The target is a right-handed parallel beta-helix repeat-containing protein from Eubacteriales.

Target sequence: FWAENCTFTRWKTGVLGYGDVWVNVIGCRFAENGTGFHFNSSGSYVTHSLFNDNTFVENDTAVLLEEVPSDEPLNFQGCRFTDNGVDIDNRCGQPVEISQAIFE

Starting nanobody, numbered sequentially along the chain: QVQLAESGGGLVQPGGSLRLSCSASGGTSRVYSMGWYRQAPGKQRELVASIELRGVRTTNYADSVKGRFTISRDNVEKRVYLEMNNLKPEDTAVYYCNAKTRREDYWGQGTQVTVSS

The predicted pose of the binder on its target:
């Protein structure tokens, strides 16, 4: 799955990463969704997925990490989170890299 | 603008369990933290447990309740729960739901929890 400069608005779930899906989402806007981005991959990701430069606005949950089969932290570089109910709900226990993200 | 409604208080024997619920309505998208405070007669209100909603979602507990109490939130229903296990007489207090925004804090009406033989 590959999305660049797209807008996902008023969905129950904007993007669902399910199964052994490799997901790249770059420069996208997720607005007013139940869940903006939902990662639920049971597959093996030995490479990173790109999630940079996305904007999450007024979602109930901006990002939900249910299963992320990766040895490296998911990186939110350039992402901006504004007025969400919850910004990042990490249910899988894997560390995330958020030092280059903005939360407001 | 945020309205909080609490339920689940009551009388329970030592060692017992209770589950408190708090529903939130209004402008909840600007809330950065929700939680539970308690106040016993003659004492100051103290934090029991909280959930931080900004950044990576995290929980905090007072030392006196760690391992016995669990805070959780249903993002769809916009409800916050406090599951209280192995209750002790010193847990007796009025428990208040709290929601924090950048401008002000919001409080529920309180629900009485009494732990007594």
């Amino acid at each position: 799955f590959w999305a660049e400069n797209c807008t996902f608005t008023r969905w129950k779930t904007g993007v669902l990463g399910y199964g052994d899906v490799w997901v790249n989402v770059i420069g996208c806007r997720f607005a007013e969704n139940g869940t903006g981005f939902h990662f639920n991959s049971s597959g093996s990701y030995v490479t990173h997925s790109l999630f940079n430069d996305n904007t999450f606005v007024e979602n109930d949950t901006a990002v939900l990490l249910e299963e992320v089969p990766s040895d490296e932290p998911l990186n939110f570089q350039g992402c901006r989170f504004t007025d969400n109910g919850v910004d990042i709900d990490n249910r899988c226990g894997q560390p995330v890299e958020i030092s280059q993200a903005i939360f407001e | 603008q945020v309205q909080l409604a609490e339920s689940g208080g009551g009388l329970v024997q030592p060692g017992g369990s209770l589950r408190l619920s708090c529903s939130a309505s209004g402008g909840t998208s600007r809330v950065y933290s929700m939680g539970w405070y308690r106040q016993a007669p003659g004492k100051q209100r103290e934090l029991v447990a909280s959930i931080e909603l900004r950044g990576v979602r995290t929980t905090n507990y007072a030392d006196s309740v760690k391992g016995r109490f669990t805070i959780s939130r249903d993002n769809v229903e916009k409800r916050v729960y406090l599951e209280m296990n192995n209750l002790k007489p010193e847990d007796t207090a009025v428990y208040y739901c709290n929601a924090k925004t950048r401008r002000e804090d919001y409080w529920g009406q309180g629900t009485q929890v009494t732990v007594s033989s």

All structures and effects here are computed, not measured, with each effect coming from a comparison of predicted interfaces.

The first trial makes Arg54→Met in the binder's CDR2, which greatly weakens predicted affinity. Arg54 forms a salt bridge with target Asp87 and a hydrogen bond to the backbone of target Asn84. Uncharged methionine can replace neither, which probably explains why the binder can no longer be placed reliably.

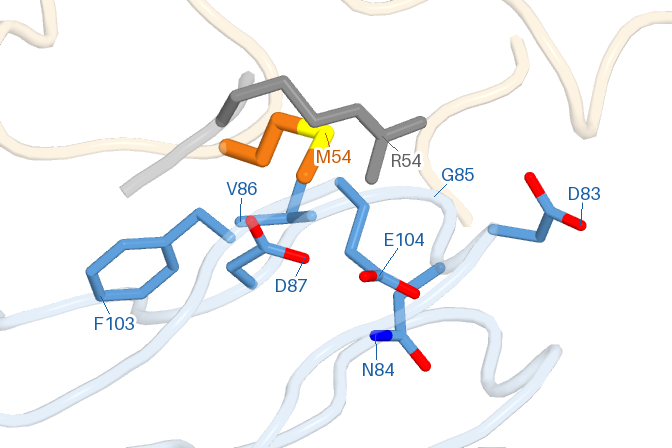
Arg54→Met laid onto the earlier pose near target Asn84 and Asp87, with the old side chain gray, the new one orange and target residues blue. Here and below, any dashes link polar atoms that lie close in one sampled model; a bond that most other predictions lack is treated as absent in the text.

For Gly55→Pro/Val56→Phe, also in CDR2, predicted binding is far lower. The Gly55 backbone hydrogen-bonds to target Asp87 and the Ile88 backbone, while Val56 rests against target Ile88 and Ile98. The variant has no dependable pose. Proline lacks a backbone NH and phenylalanine needs more room, so either could be responsible.

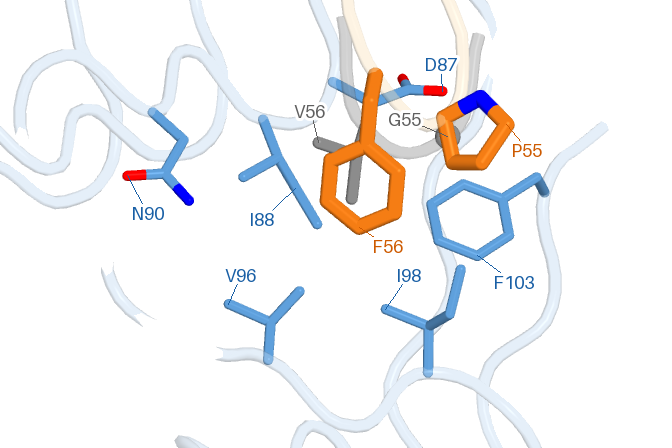
Gly55→Pro/Val56→Phe near target Asp87, Ile88 and Ile98.

In the presence of Arg54→His, modelled binding appears greatly diminished, and the binder's position becomes uncertain. Histidine is polar but shorter than arginine and mostly neutral, so it is probably a poor partner for target Asp87.

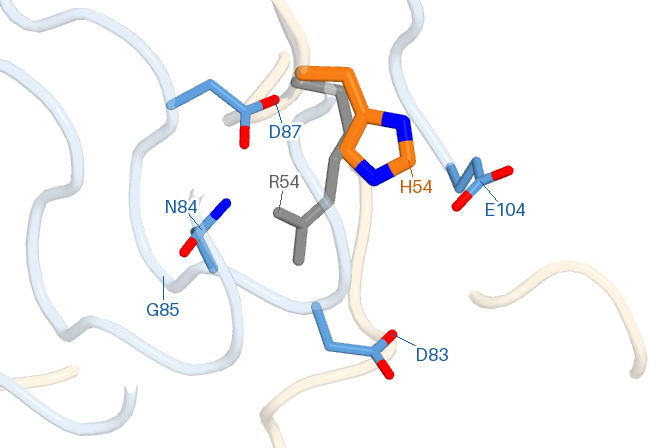
Arg54→His near target Asn84 and Asp87.

According to the model, Leu53→Ile/Arg54→Gly/Gly55→Phe likely diminishes binding severely. Leu53, in CDR2, pairs its backbone with that of target Asp87. No clear pose remains once this residue is branched, the neighboring charge removed and the glycine given a ring, and their effects cannot be separated.

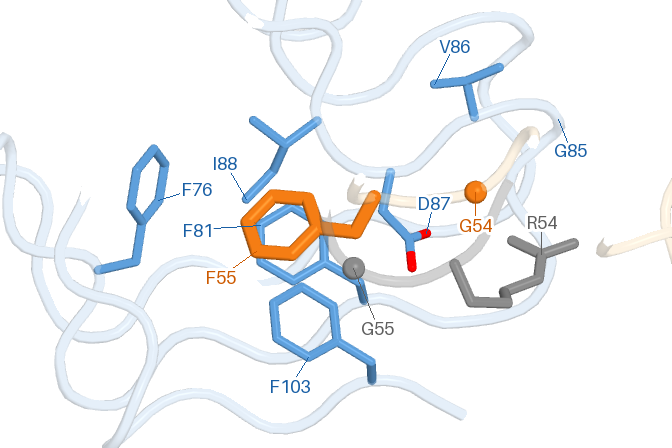
Arg54→Gly and Gly55→Phe laid onto the earlier pose near target Asp87, Ile88 and Phe103.

Met34→Thr, in CDR1, seems to help predicted binding, and the variant becomes the working design. Neither side chain touches the target consistently, so direct contacts do not explain the gain. This position usually faces the nanobody core and may influence how the loops sit.

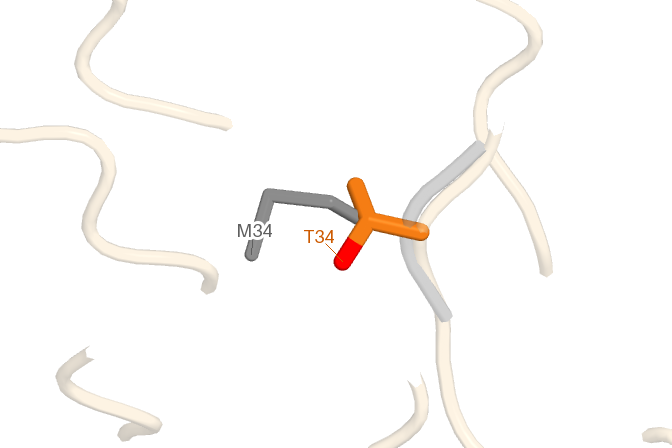
Met34→Thr, with no target residue close enough to be drawn.

Arg54→Met, now on the Thr34 background, again weakens predicted affinity sharply. Here Arg54 hydrogen-bonds to the backbone of target Gly85 as well as Asn84, and keeps its salt bridge with Asp87. With methionine the pose is unreliable, suggesting that this acidic loop still needs a positive partner.

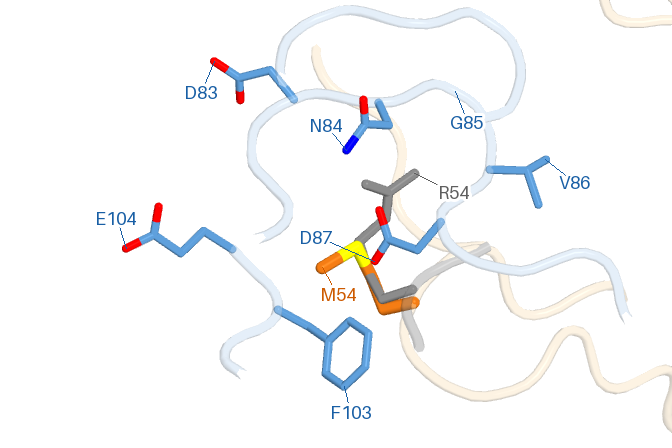
Arg54→Met laid onto the earlier pose near target Asn84, Gly85 and Asp87.

For Arg54→Met/Arg57→Ser/Arg102→Lys, predicted binding is higher, and all three edits enter the working design. Met54 lies against target Phe103 and Glu104. Meanwhile the binder's Arg30, in CDR1, trades a salt bridge with target Asp83 for one with Asp87 and gains hydrogen bonds to the backbones of Asn84 and Glu104. Ser57, in CDR2, keeps the backbone pairing with target Ile88 but loses the arginine's contact with Val86 and Asp89. Position 102, in CDR3, has no lasting contact before or after.

Arg30 apparently takes over the role of Arg54, which would explain why methionine is now tolerated. No single edit can be credited with the switch.

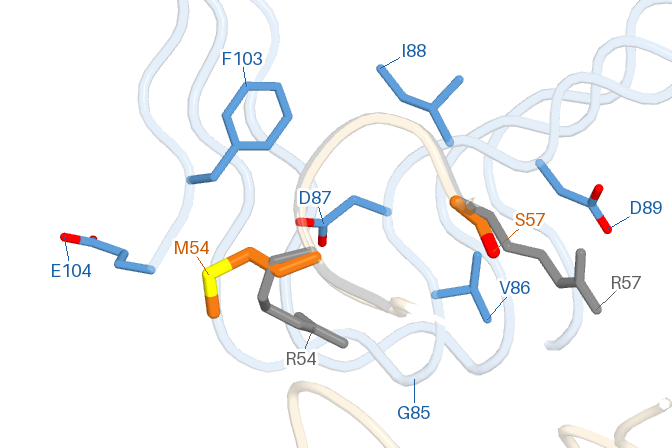
Arg54→Met and Arg57→Ser near target Asp87, Ile88, Phe103 and Glu104.

With Gly55→Asp/Ser57→Thr, modelled binding appears much diminished. Both positions pair with the backbone of target Ile88, and the variant finds no settled placement. Aspartate brings negative charge close to target Asp87, a plausible cause, though threonine's added branch may contribute.

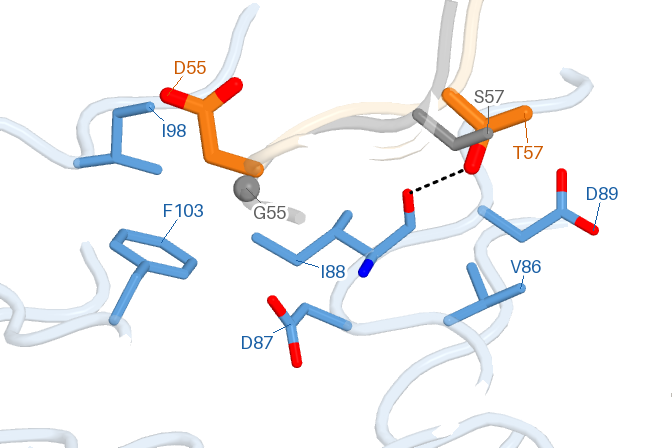
Gly55→Asp/Ser57→Thr near target Asp87, Ile88 and Asp89.

The model indicates that Arg30→Gln/Leu53→Ile/Ser57→Arg likely reduces binding a great deal. Glutamine can donate hydrogen bonds but cannot replace Arg30's salt bridge with target Asp87. That loss may be why the pose becomes doubtful, although the backbone-pairing residues 53 and 57 change too.

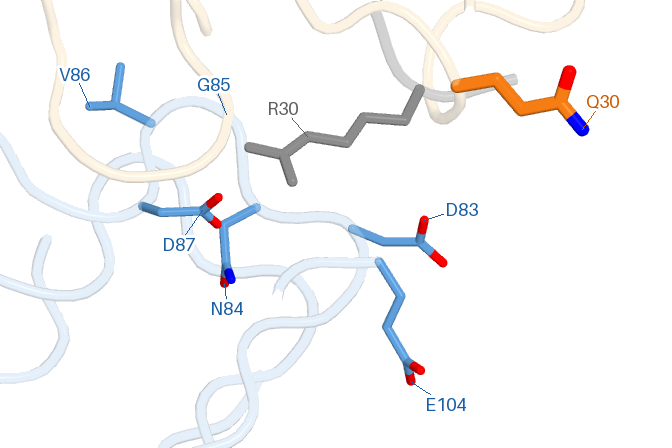
Arg30→Gln near target Asp83, Asn84, Asp87 and Glu104.

Arg30→Ile/Val56→Thr/Ser57→Lys seems to hurt predicted binding badly, leaving no trustworthy pose. Isoleucine offers nothing polar to target Asp87 or the nearby backbone, and threonine brings a hydroxyl to the nonpolar patch at target Ile88 and Ile98. Lysine at 57 evidently does not compensate.

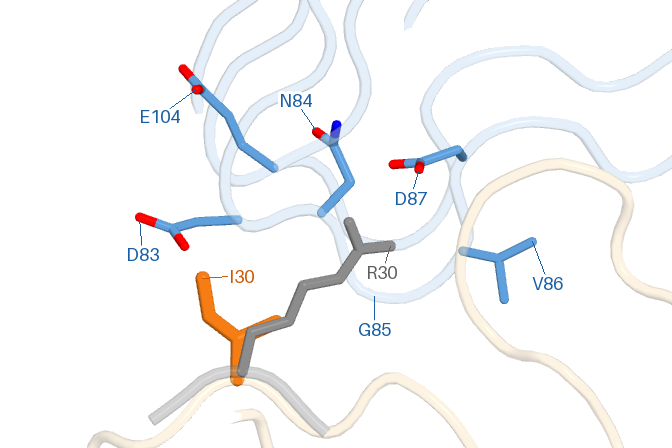
Arg30→Ile laid onto the earlier pose near target Asn84, Asp87 and Glu104.

Glu52→Gln/Thr58→Ser improves predicted affinity, and both edits are carried into the working design. These CDR2 positions flank the contacting stretch without steadily touching the target in either form. Elsewhere, binder Arg30 now also nestles against target Asn84. Removing a negative charge may suit this acidic surface, but the contacts explain little and neither edit is tested alone.

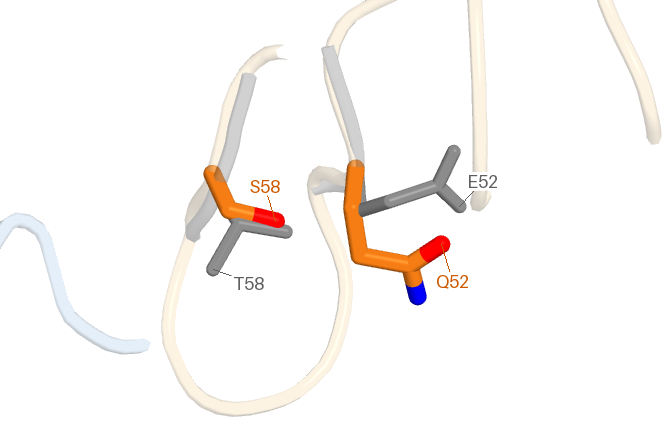
Glu52→Gln/Thr58→Ser, with no target residue near enough to be drawn.

For Arg30→His/Met54→Tyr, predicted binding is much lower, and the docking is uncertain. Histidine probably lacks the reach and charge to hold target Asn84, Asp87 and Glu104 as Arg30 does. Tyrosine also replaces flexible methionine with a rigid ring beside target Phe103.

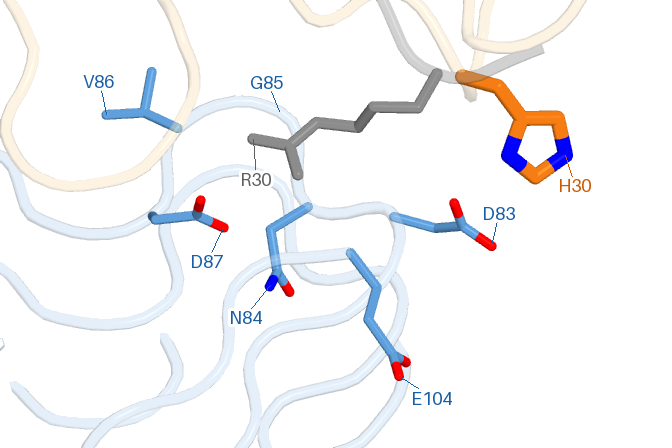
Arg30→His near target Asn84, Asp87 and Glu104.

In the presence of Leu53→Glu/Gly55→Leu, computed binding appears heavily diminished. The original residues hold target Asp87 and Ile88 through backbone hydrogen bonds, whereas the variant cannot be positioned with confidence. Glutamate may be repelled by the acidic surface, and leucine may crowd the close approach of the backbones.

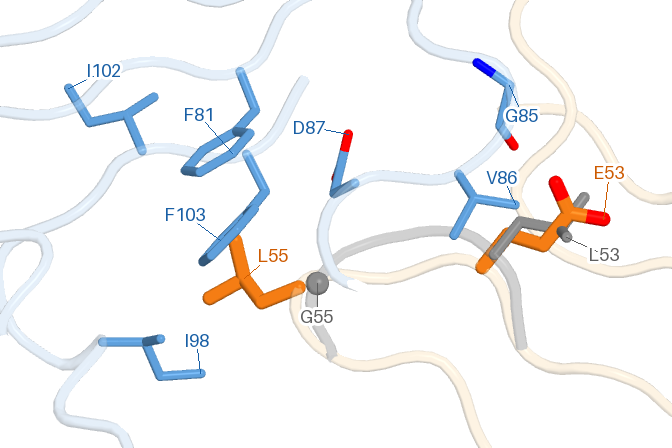
Leu53→Glu/Gly55→Leu laid onto the earlier pose near target Val86, Asp87 and Phe103.

From what the model says, Arg30→Tyr/Leu53→Met/Val56→His likely diminishes binding greatly. No reliable pose emerges. Tyrosine cannot supply the salt bridge to target Asp87, and histidine is bulkier and more polar than the valine against target Ile88 and Ile98. The share owed to these or to Met53 is unknown.

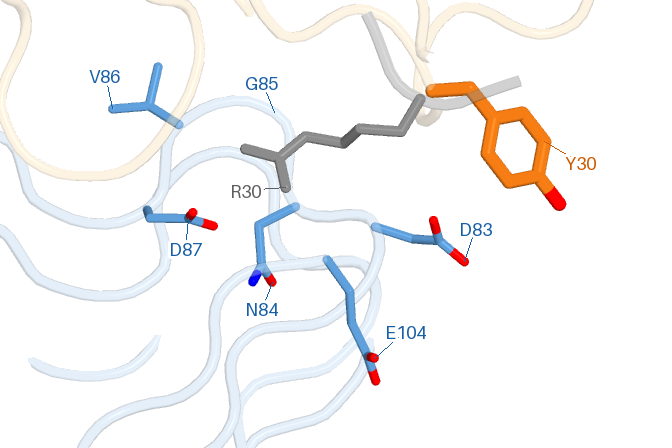
Arg30→Tyr laid onto the earlier pose near target Asp83, Asn84 and Asp87.

Val56→Phe on its own seems to hurt predicted binding severely. The ring retains valine's contacts with target Ile88 and Ile98 and extends to Asn90 and Val96, so lost contacts are not the explanation. One possibility is that the larger side chain strains the neighboring backbone pairing. Touching more of the target need not mean a better fit.

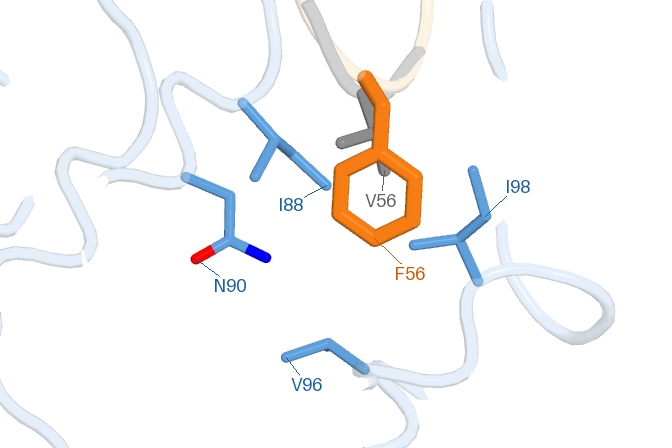
Val56→Phe among target Ile88, Asn90, Val96 and Ile98.

Gly55→Leu/Ser57→Trp weakens predicted affinity by a wide margin. Small residues that pair with the backbone of target Ile88 give way to large ones, and the pose is no longer well defined. Crowding along the target strand is a plausible reason.

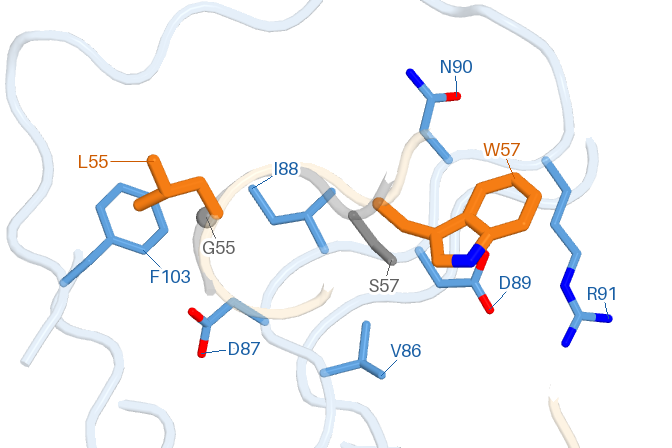
Gly55→Leu/Ser57→Trp near target Asp87, Ile88 and Asp89.

For Arg30→Lys/Met54→Ile/Val56→Leu, predicted binding is far lower. Lys30 keeps only the hydrogen bond to the backbone of target Asn84, losing the Asp87 salt bridge and the contacts with Asp83 and Glu104. Ile54 touches target Phe103 but no longer Glu104, and Leu56 exchanges target Ile98 for Val96 while staying on Ile88. Arginine's broad guanidinium group seems to bridge partners that lysine cannot, though any of these edits may contribute to the drop.

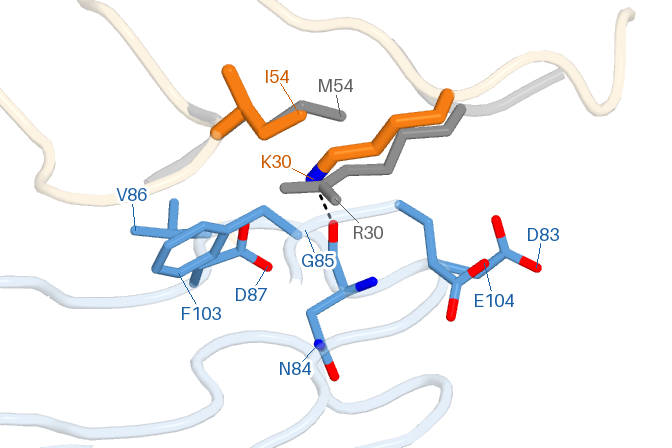
Arg30→Lys and Met54→Ile near target Asn84, Asp87, Phe103 and Glu104.

With Gly55→Asn, modelled binding appears greatly diminished. Asn55 preserves the backbone hydrogen bonds to target Asp87 and Ile88 and adds contact with Phe103, so the contacts do not account for the result. The position may need glycine's small size or its backbone freedom.

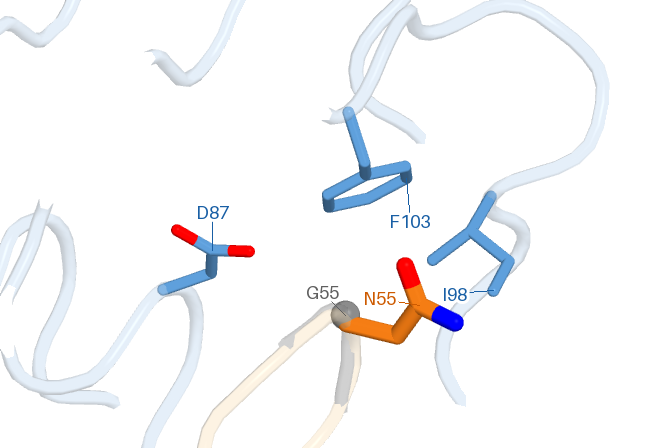
Gly55→Asn near target Asp87, Ile98 and Phe103.

The best design overall carries Met34→Thr/Glu52→Gln/Arg54→Met/Arg57→Ser/Thr58→Ser/Arg102→Lys. It is predicted to bind far better than the starting nanobody, and its interface is modelled with confidence.

Final sequence: QVQLAESGGGLVQPGGSLRLSCSASGGTSRVYSTGWYRQAPGKQRELVASIQLMGVSSTNYADSVKGRFTISRDNVEKRVYLEMNNLKPEDTAVYYCNAKTKREDYWGQGTQVTVSS

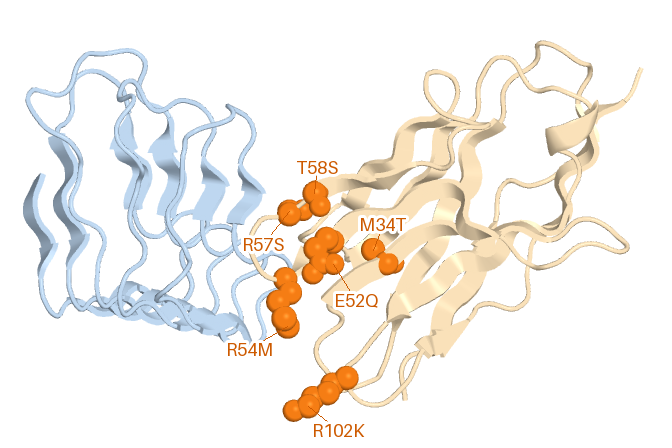
The final complex, with the target pale blue, the binder pale orange and side chains that differ from the start shown as orange spheres.

Against this target, the predictions favor an arginine that pairs with target Asp87 and hydrogen-bonds to the Asn84 backbone. Binder position 54 supplies it at first and position 30 later. With Arg30 in that role, flexible Met54 can lie against target Phe103 and Glu104.

They also favor a CDR2 that runs backbone to backbone along target Asp87 and Ile88, through Leu53, Gly55 and Ser57. Position 55 does best as glycine, and position 56 as a compact, nonpolar valine against target Ile88 and Ile98. Side-chain preferences at 53 and 57 are less certain, since neither is edited alone. In the binder's framework, Asn75 hydrogen-bonds to target Thr61 and touches Val86, and Val76 rests on target Asp60, though neither is varied. Positions without steady contact also matter, as Thr34 and the Gln52/Ser58 pair show.

The predictions argue against leaving target Asp87 without an arginine, putting a side chain at binder position 55 or enlarging Val56, and more tentatively against adding negative charge to CDR2.